Scientist: The target is a bacterial DUF4176 domain-containing protein.

Target sequence: MKEVYFPELSDKIVLIYLSNRTSEETVVLENASFQIQGDKTFLVGRIAEGTTPNDWASGVSTAISWDSIEQYLVFDSLQEYMDRIARSYTGENFN

Starting binder: MDKKELKKISKSLVKSYVKKIRKEGELDKEKAKKFIMKQVIKNGVSSAGDMEELIEEYEKFMEENKHLSELFAIFNSILSALEDIKEELKKQ

Predicted complex (target, then binder):
């Protein structure tokens, strides 16, 4: 087994883009950490407040398979996350 | 108020809120409520009943735009403000 170095994410906000999905689904985690469960690696954390439709999953513990992650972005705080999302929004038309 | 107008207001709320964040950074709960109140009043929404209709349509707007999942934090911040405003208007 290759030695794997995992960054410390427990005090960060992590935006995760999932692969192999039919929709552009994202997950936003707080208190995140990498865990090995059996022979697989997971990114484990709690769903950040305000980041799901109607906030249905705020604070829910979840584990996302490393193999399901296309990309993840790390933010120092929810404030930084919201500021960057607002700046990146280019006026794409809403439905 | 008809559903087309409520949908236009919903879009305007998001666009205006994003612009406000760009200028001033993330708004705390009270600043967000004050800003959203100004926007809904500008659009002729002034009673708890009108707010209930707007909230219902805004929730449909959020569902119709769930592909913009990165924006949910913004969408939910606005929804929270709308709910607080509705409850405040019920006391009047």
């Amino acid at each position: 087994m290759k030695e794997v170095y995992f960054p410390e994410l427990s005090d960060k906000i992590v935006l995760i883009y999932l692969s192999n999905r039919t929709s552009e689904e994202t997950v936003v985690l707080e208190n995140a950490s990498f865990q090995i469960q059996g022979d697989k690696t997971f990114l484990v954390g709690r769903i950040a407040e305000g980041t799901t439709p109607n906030d249905w999953a705020s604070g829910v513990s979840t584990a996302i398979s490393w193999d399901s992650i296309e990309q993840y972005l790390v933010f120092d705080s929810l404030q930084e996350y919201m500021d960057r999302i607002a700046r990146s929004y280019t006026g794409e038309n809403f439905n | 108020m008809d559903k087309k107008e409520l949908k236009k207001i919903s879009k305007s709320l998001v666009k205006s809120y994003v612009k406000k964040i760009r200028k001033e950074g993330e708004l705390d709960k009270e600043k967000a409520k004050k800003f959203i109140m100004k926007q809904v009043i500008k659009n002729g929404v002034s009673s708890a009943g009108d707010m209930e209709e707007l909230i219902e349509e805004y929730e449909k707007f959020m569902e119709e735009n769930k592909h913009l999942s990165e924006l949910f934090a913004i969408f939910n911040s606005i929804l929270s403000a709308l709910e607080d405003i509705k409850e405040e208007l019920k006391k009047q």

Colleague: All structures and binding effects here are computed rather than measured, and may be mistaken.

Scientist: Is the variant with I21L, A73V and I74K a gain or a loss for binding?

Colleague: A large predicted loss. Originally, binder Ile21 and Ile74 rest on target Ala86, and Ala73 meets target Gly50 and Met82. The variant has no reliable pose. Burying lysine's charge against a nonpolar surface could be responsible, but the mutations arrive together. The starting design remains our baseline.

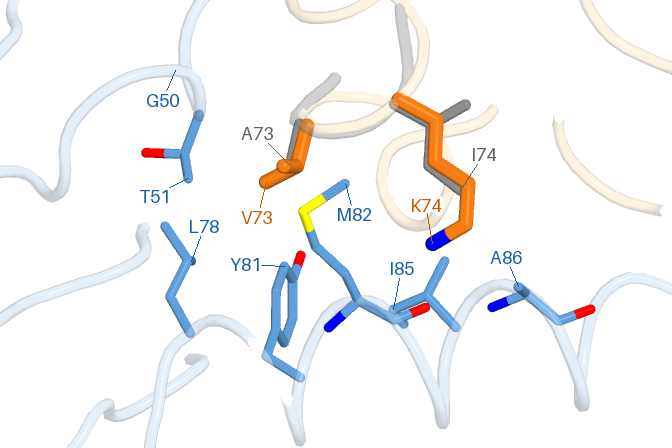
A73V and I74K overlaid on the earlier pose near Gly50, Met82 and Ala86, with old side chains gray, new ones orange and target residues blue. The close-ups each come from a single predicted structure, whose polar contacts are dashed; the text counts only contacts that most of the models share.

Scientist: Should I74F bind worse than the baseline?

Colleague: No, it should bind better. Isoleucine, in the binder's fourth helix, reaches only target Ala86, while phenylalanine also covers Met82 and Ile85. The broad ring probably buries more of this hydrophobic helical face, although binder Glu26 loses touch with Met82. I74F enters the baseline.

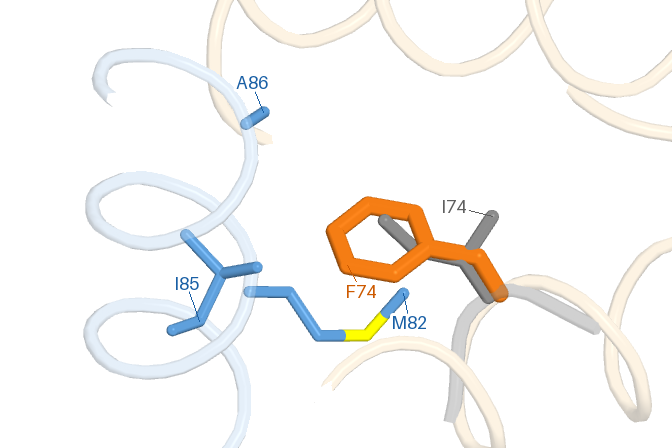
I74F beside target Met82, Ile85 and Ala86.

Scientist: Does A73V on its own outperform that baseline?

Colleague: Yes, it is predicted to. Valine keeps alanine's backbone hydrogen bond to target Gly50 and its contact with Met82, and adds Tyr81. Its extra methyl groups plausibly fill spare room, which also suggests that valine alone does not explain the earlier loss. A73V is carried forward.

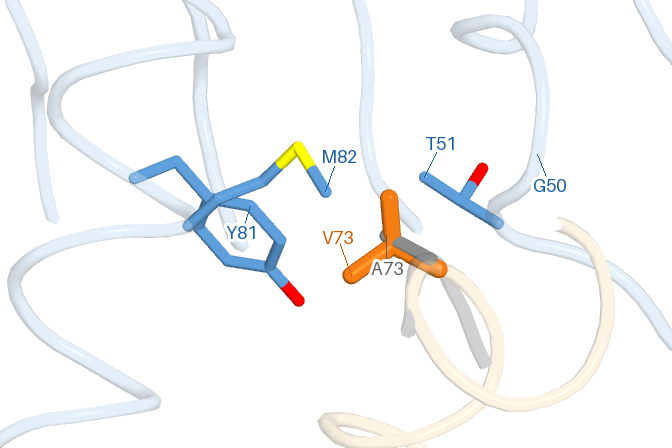
A73V with target Gly50, Tyr81 and Met82.

Scientist: How would you characterise the outcome of L68K?

Colleague: Impaired binding, as modelled. Both residues lie against target Phe94 from the loop before the binder's fourth helix. Leucine's branched hydrocarbon probably suits the ring better than a flexible, charged chain. New hydrogen bonds from binder Glu26 and Ser69 don't rescue it, so Leu68 stays.

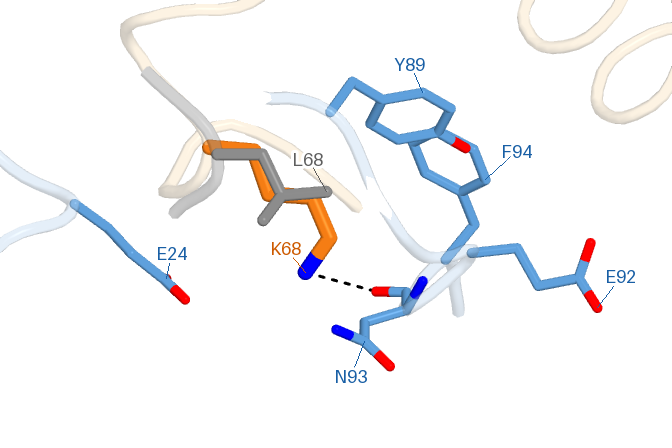
L68K near target Asn93 and Phe94.

Scientist: Is N76Y a gain or a loss?

Colleague: Seemingly a loss, going by the prediction. Binder Asn76, on the fourth helix, hydrogen-bonds to the backbone of target Gly50 and Thr52. Tyrosine still touches Gly50 but makes neither bond, suggesting that this loop needs a well-placed polar partner more than bulk. The baseline stands.

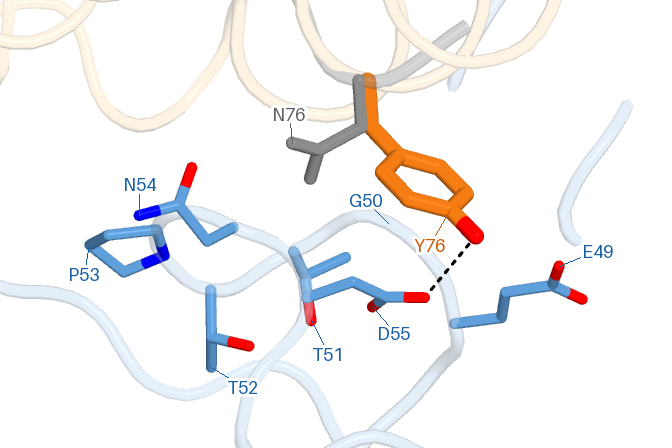
N76Y at the target loop containing Gly50 and Thr52.

Scientist: Should N76Q bind worse than the baseline?

Colleague: Yes, it is expected to. Glutamine offers the same amide one carbon farther out. It touches target Gly50 and Asn54 and bonds to the Asn54 backbone, but gives up asparagine's bonds to Gly50 and Thr52. Reach therefore seems to matter as well as chemistry. Asn76 is kept.

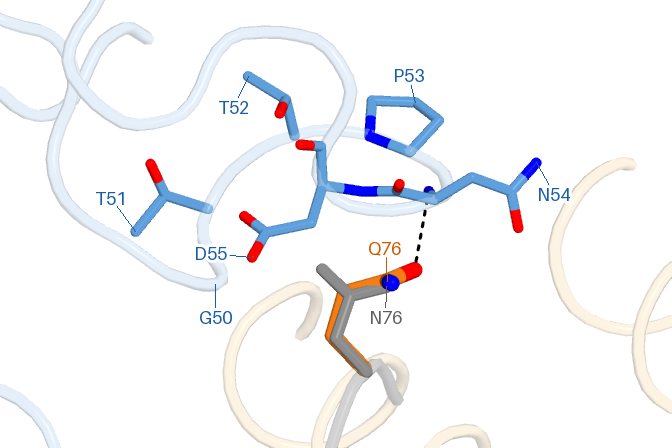
N76Q with target Gly50, Thr52 and Asn54.

Scientist: Does V73N outperform the baseline?

Colleague: No, it is predicted to underperform by a wide margin. Asparagine retains the backbone bond to target Gly50 and adds a hydrogen bond to the Glu49 backbone, yet loses valine's contact with Tyr81. Taking an amide out of water and placing it beside Met82 probably costs more than the new bond repays. Val73 remains.

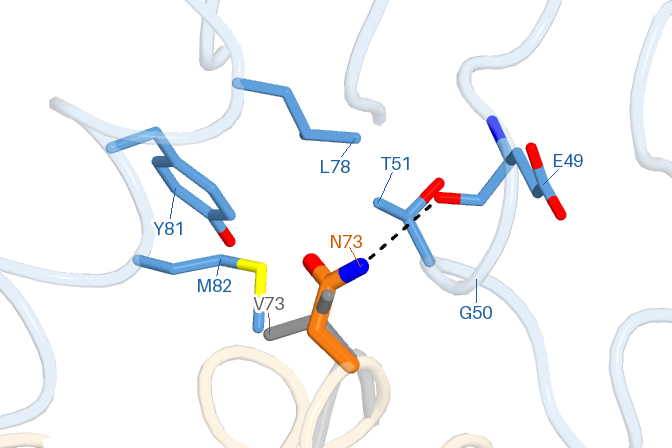
V73N among target Glu49, Gly50, Tyr81 and Met82.

Scientist: What is the outcome of K15R, I21V and F74L together?

Colleague: Greatly impaired binding in the prediction. On the binder's first helix, position 15 still touches target Phe94, and position 21 still touches Ala86. Leu74 keeps Met82 but loses Ile85 and Ala86, and binder Glu70 ends up near the like-charged target Glu24. Losing the ring's coverage is a plausible cause, though it isn't isolated. None is kept.

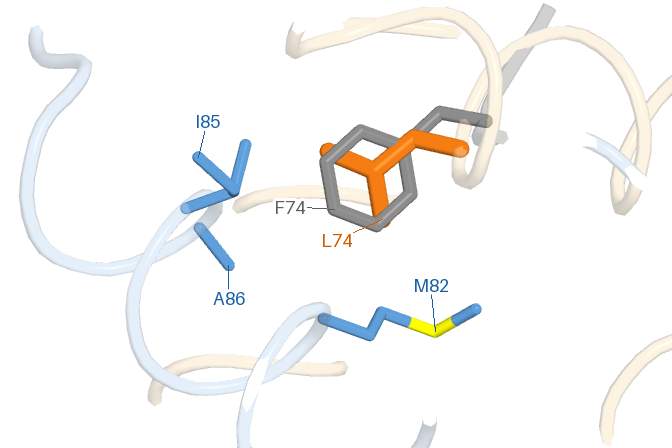
F74L facing target Met82, Ile85 and Ala86.

Scientist: Is R22D a gain or a loss?

Colleague: Seemingly neither; the prediction is a wash. From the binder's first helix, arginine bonds to the backbone of target Ala86 and Tyr89 and lies along Arg87. Aspartate merely touches Ala86. Perhaps those bonds add little over bonding to water, or perhaps new contacts compensate, binder Glu26 with target Met82 and binder Ser69 with target Thr26. Arg22 stays.

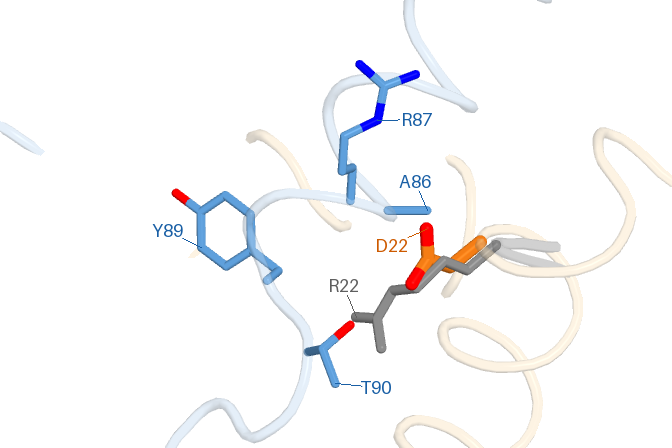
R22D near target Ala86, Arg87 and Tyr89.

Scientist: Should E64N bind worse than the baseline?

Colleague: No, it should bind about the same. This residue in the binder's third helix bonds to target Asn95 through its own backbone, which asparagine does equally. That probably explains why removing the charge matters so little. The baseline is unchanged.

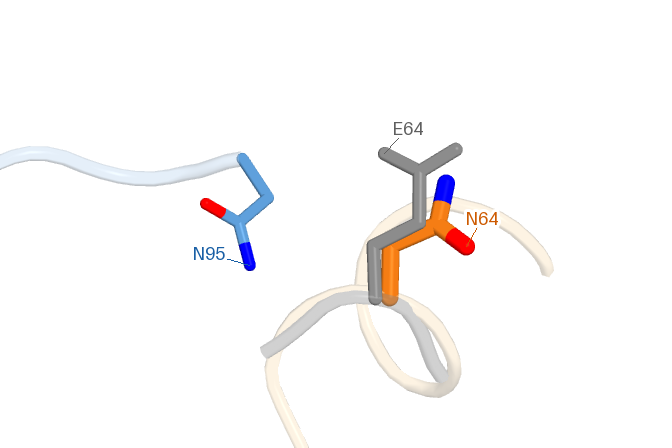
E64N beside target Asn95.

Scientist: Does L71S outperform the baseline?

Colleague: No, it is predicted to underperform. Leu71, on the binder's fourth helix, nestles against target Tyr89 and Phe94, whereas serine only grazes Tyr89. A small polar side chain likely leaves those rings poorly covered. Binder Arg22 also slips off target Arg87. Leucine is retained.

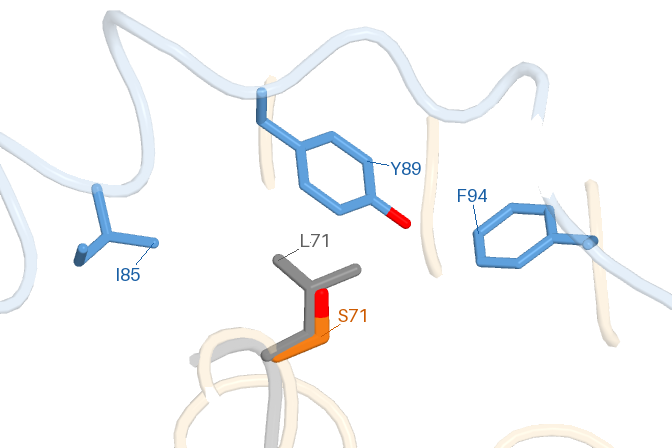
L71S with target Tyr89 and Phe94.

Scientist: How would you characterise F61W, H67N and S69N together?

Colleague: Impaired binding, as computed. Binder Trp61 touches target Phe94 just as phenylalanine does, and loop position 67 is marginal either way. Binder Asn69 keeps serine's bond to the target Glu24 backbone but loses the one to Thr26. That loss, or tryptophan's bulk, might contribute, but their effects can't be separated. All are dropped.

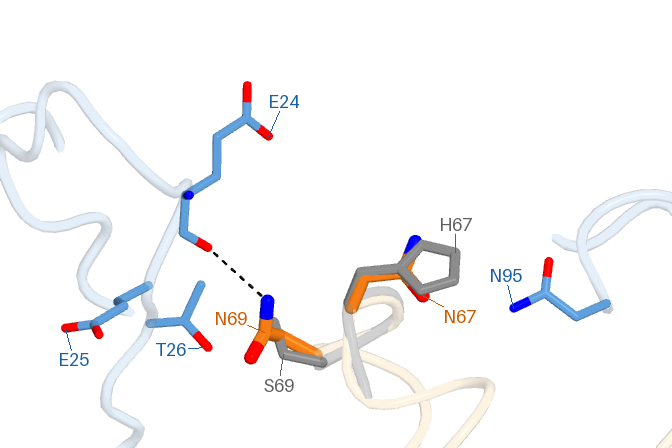
S69N and H67N near target Glu24, Thr26 and Asn95.

Scientist: Are G25Y, N65Y and V73L together a gain or a loss?

Colleague: A predicted loss. Binder Gly25, in a loop, hardly meets the target, while tyrosine there bonds to target Gln79 and Arg87 and rests on Asp83. Binder Leu73 keeps valine's contacts and adds packing on Gly50. However, binder Tyr65 loses asparagine's hold on target Asn95, and binder Glu64's bond to it goes too. That loss may outweigh the additions, though no single mutation can be blamed. The baseline holds.

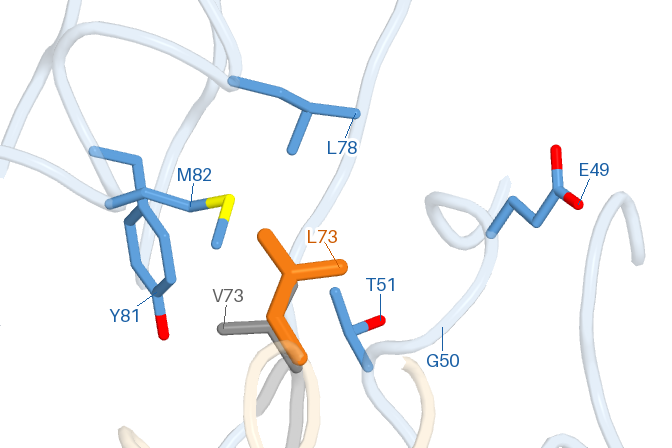
V73L with target Gly50, Tyr81 and Met82.

Scientist: Should the variant with V18I, E70K and F72M bind worse than the baseline?

Colleague: No, it should bind better. Binder Ile18 extends from target Ala86 to Tyr89. Binder Lys70 bonds to target Tyr17 as glutamate does, and lies along Leu15, Thr26 and Ile85. Its positive charge may also suit the nearby target Glu24. Binder Met72 keeps phenylalanine's contacts with target Thr51, Thr52 and Pro53.

Elsewhere, binder Glu59 now bonds to target Asn54, and binder Met62 settles on Pro53 and Asn54. The credit belongs to the set, which enters the baseline.

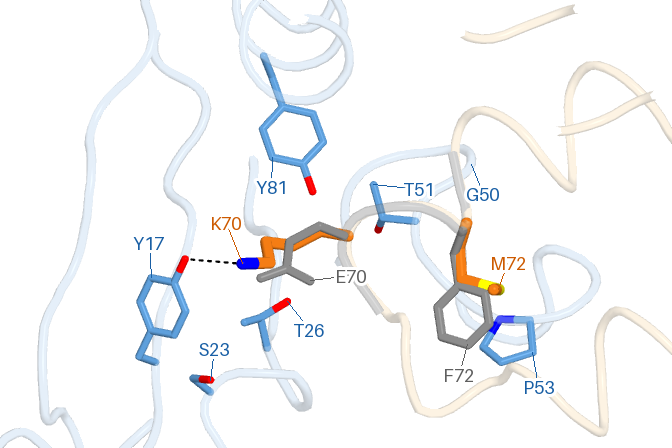
E70K and F72M near target Tyr17, Thr26, Thr51 and Pro53.

Scientist: Does the combination of E64M, N65L and K66L outperform this baseline?

Colleague: No, it is predicted to fall far short. Binder Leu65 still touches target Phe94, and Leu66 touches Pro53 as lysine does. But binder positions 64, 65 and 7 all lose their hydrogen bonds to target Asn95, and the Glu59 bond to target Asn54 disappears. Hydrophobic replacements seem ill suited to the polar end of the target chain, though their individual effects are unknown. None is carried forward.

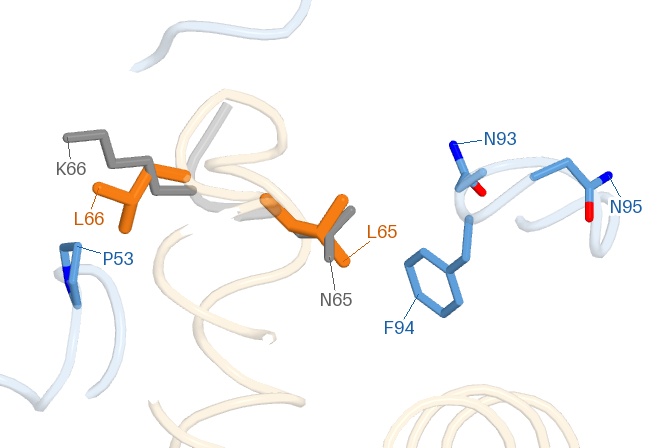
N65L and K66L with target Pro53, Phe94 and Asn95.

Scientist: What is the outcome of L27V, L71F and S80K?

Colleague: Impaired binding, according to the model. Binder position 27 goes from no stable contact to brushing target Gln79. Unlike serine, binder Lys80 forms salt bridges with target Glu49 and Asp55. Binder Phe71 keeps target Tyr89 but trades Phe94 for Ile85, while binder Lys7, Glu59 and Met62 lose contacts. The larger ring may disturb the fit, but that is untested alone. The baseline stays.

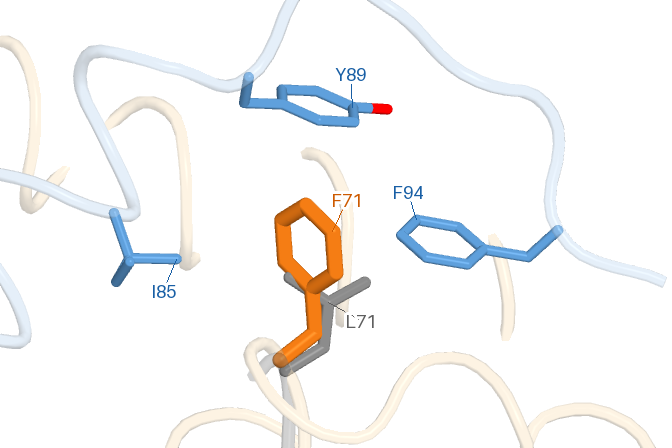
L71F among target Ile85, Tyr89 and Phe94.

Scientist: Which design is best overall?

Colleague: The one carrying V18I, E70K, F72M, A73V and I74F. It is predicted to bind far better than the start, with a confidently modelled interface.

Final binder: MDKKELKKISKSLVKSYIKKIRKEGELDKEKAKKFIMKQVIKNGVSSAGDMEELIEEYEKFMEENKHLSKLMVFFNSILSALEDIKEELKKQ

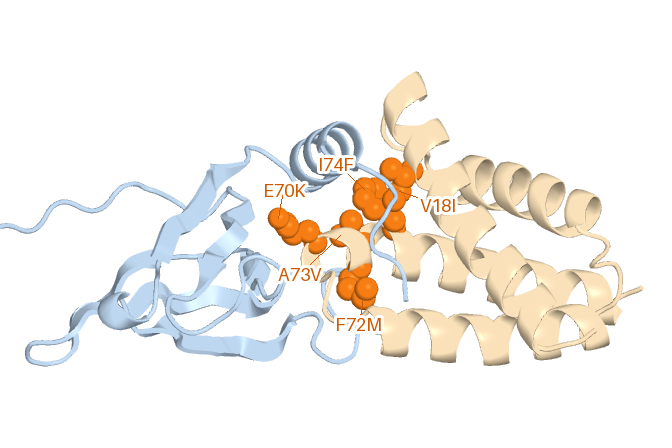
The final complex, with the target pale blue, the binder pale orange and side chains differing from the start as orange spheres.

Scientist: What does this target want from a binder?

Colleague: The predictions favor close hydrophobic packing from the binder's fourth helix: a broad ring at 74 over target Met82, Ile85 and Ala86, valine at 73 against Tyr81 and Met82, and leucines at 68 and 71 by Phe94. Binder Ile18, Lys70 and Met72 are favored as a group.

The target's loops seem to want precisely placed polar partners. Binder Asn76 suits the backbone of Gly50 and Thr52. Less certainly, binder Ser69 suits target Glu24 and Thr26, and binder Asn65 suits target Asn95. Binder positions 22 and 64 tolerate the replacements tried.

The predictions discourage polar or charged side chains at binder positions 68, 71 and 73, longer ones at 76, and an all-hydrophobic stretch at 64 to 66. New hydrogen bonds or salt bridges do not ensure a predicted gain when existing contacts are lost along the way.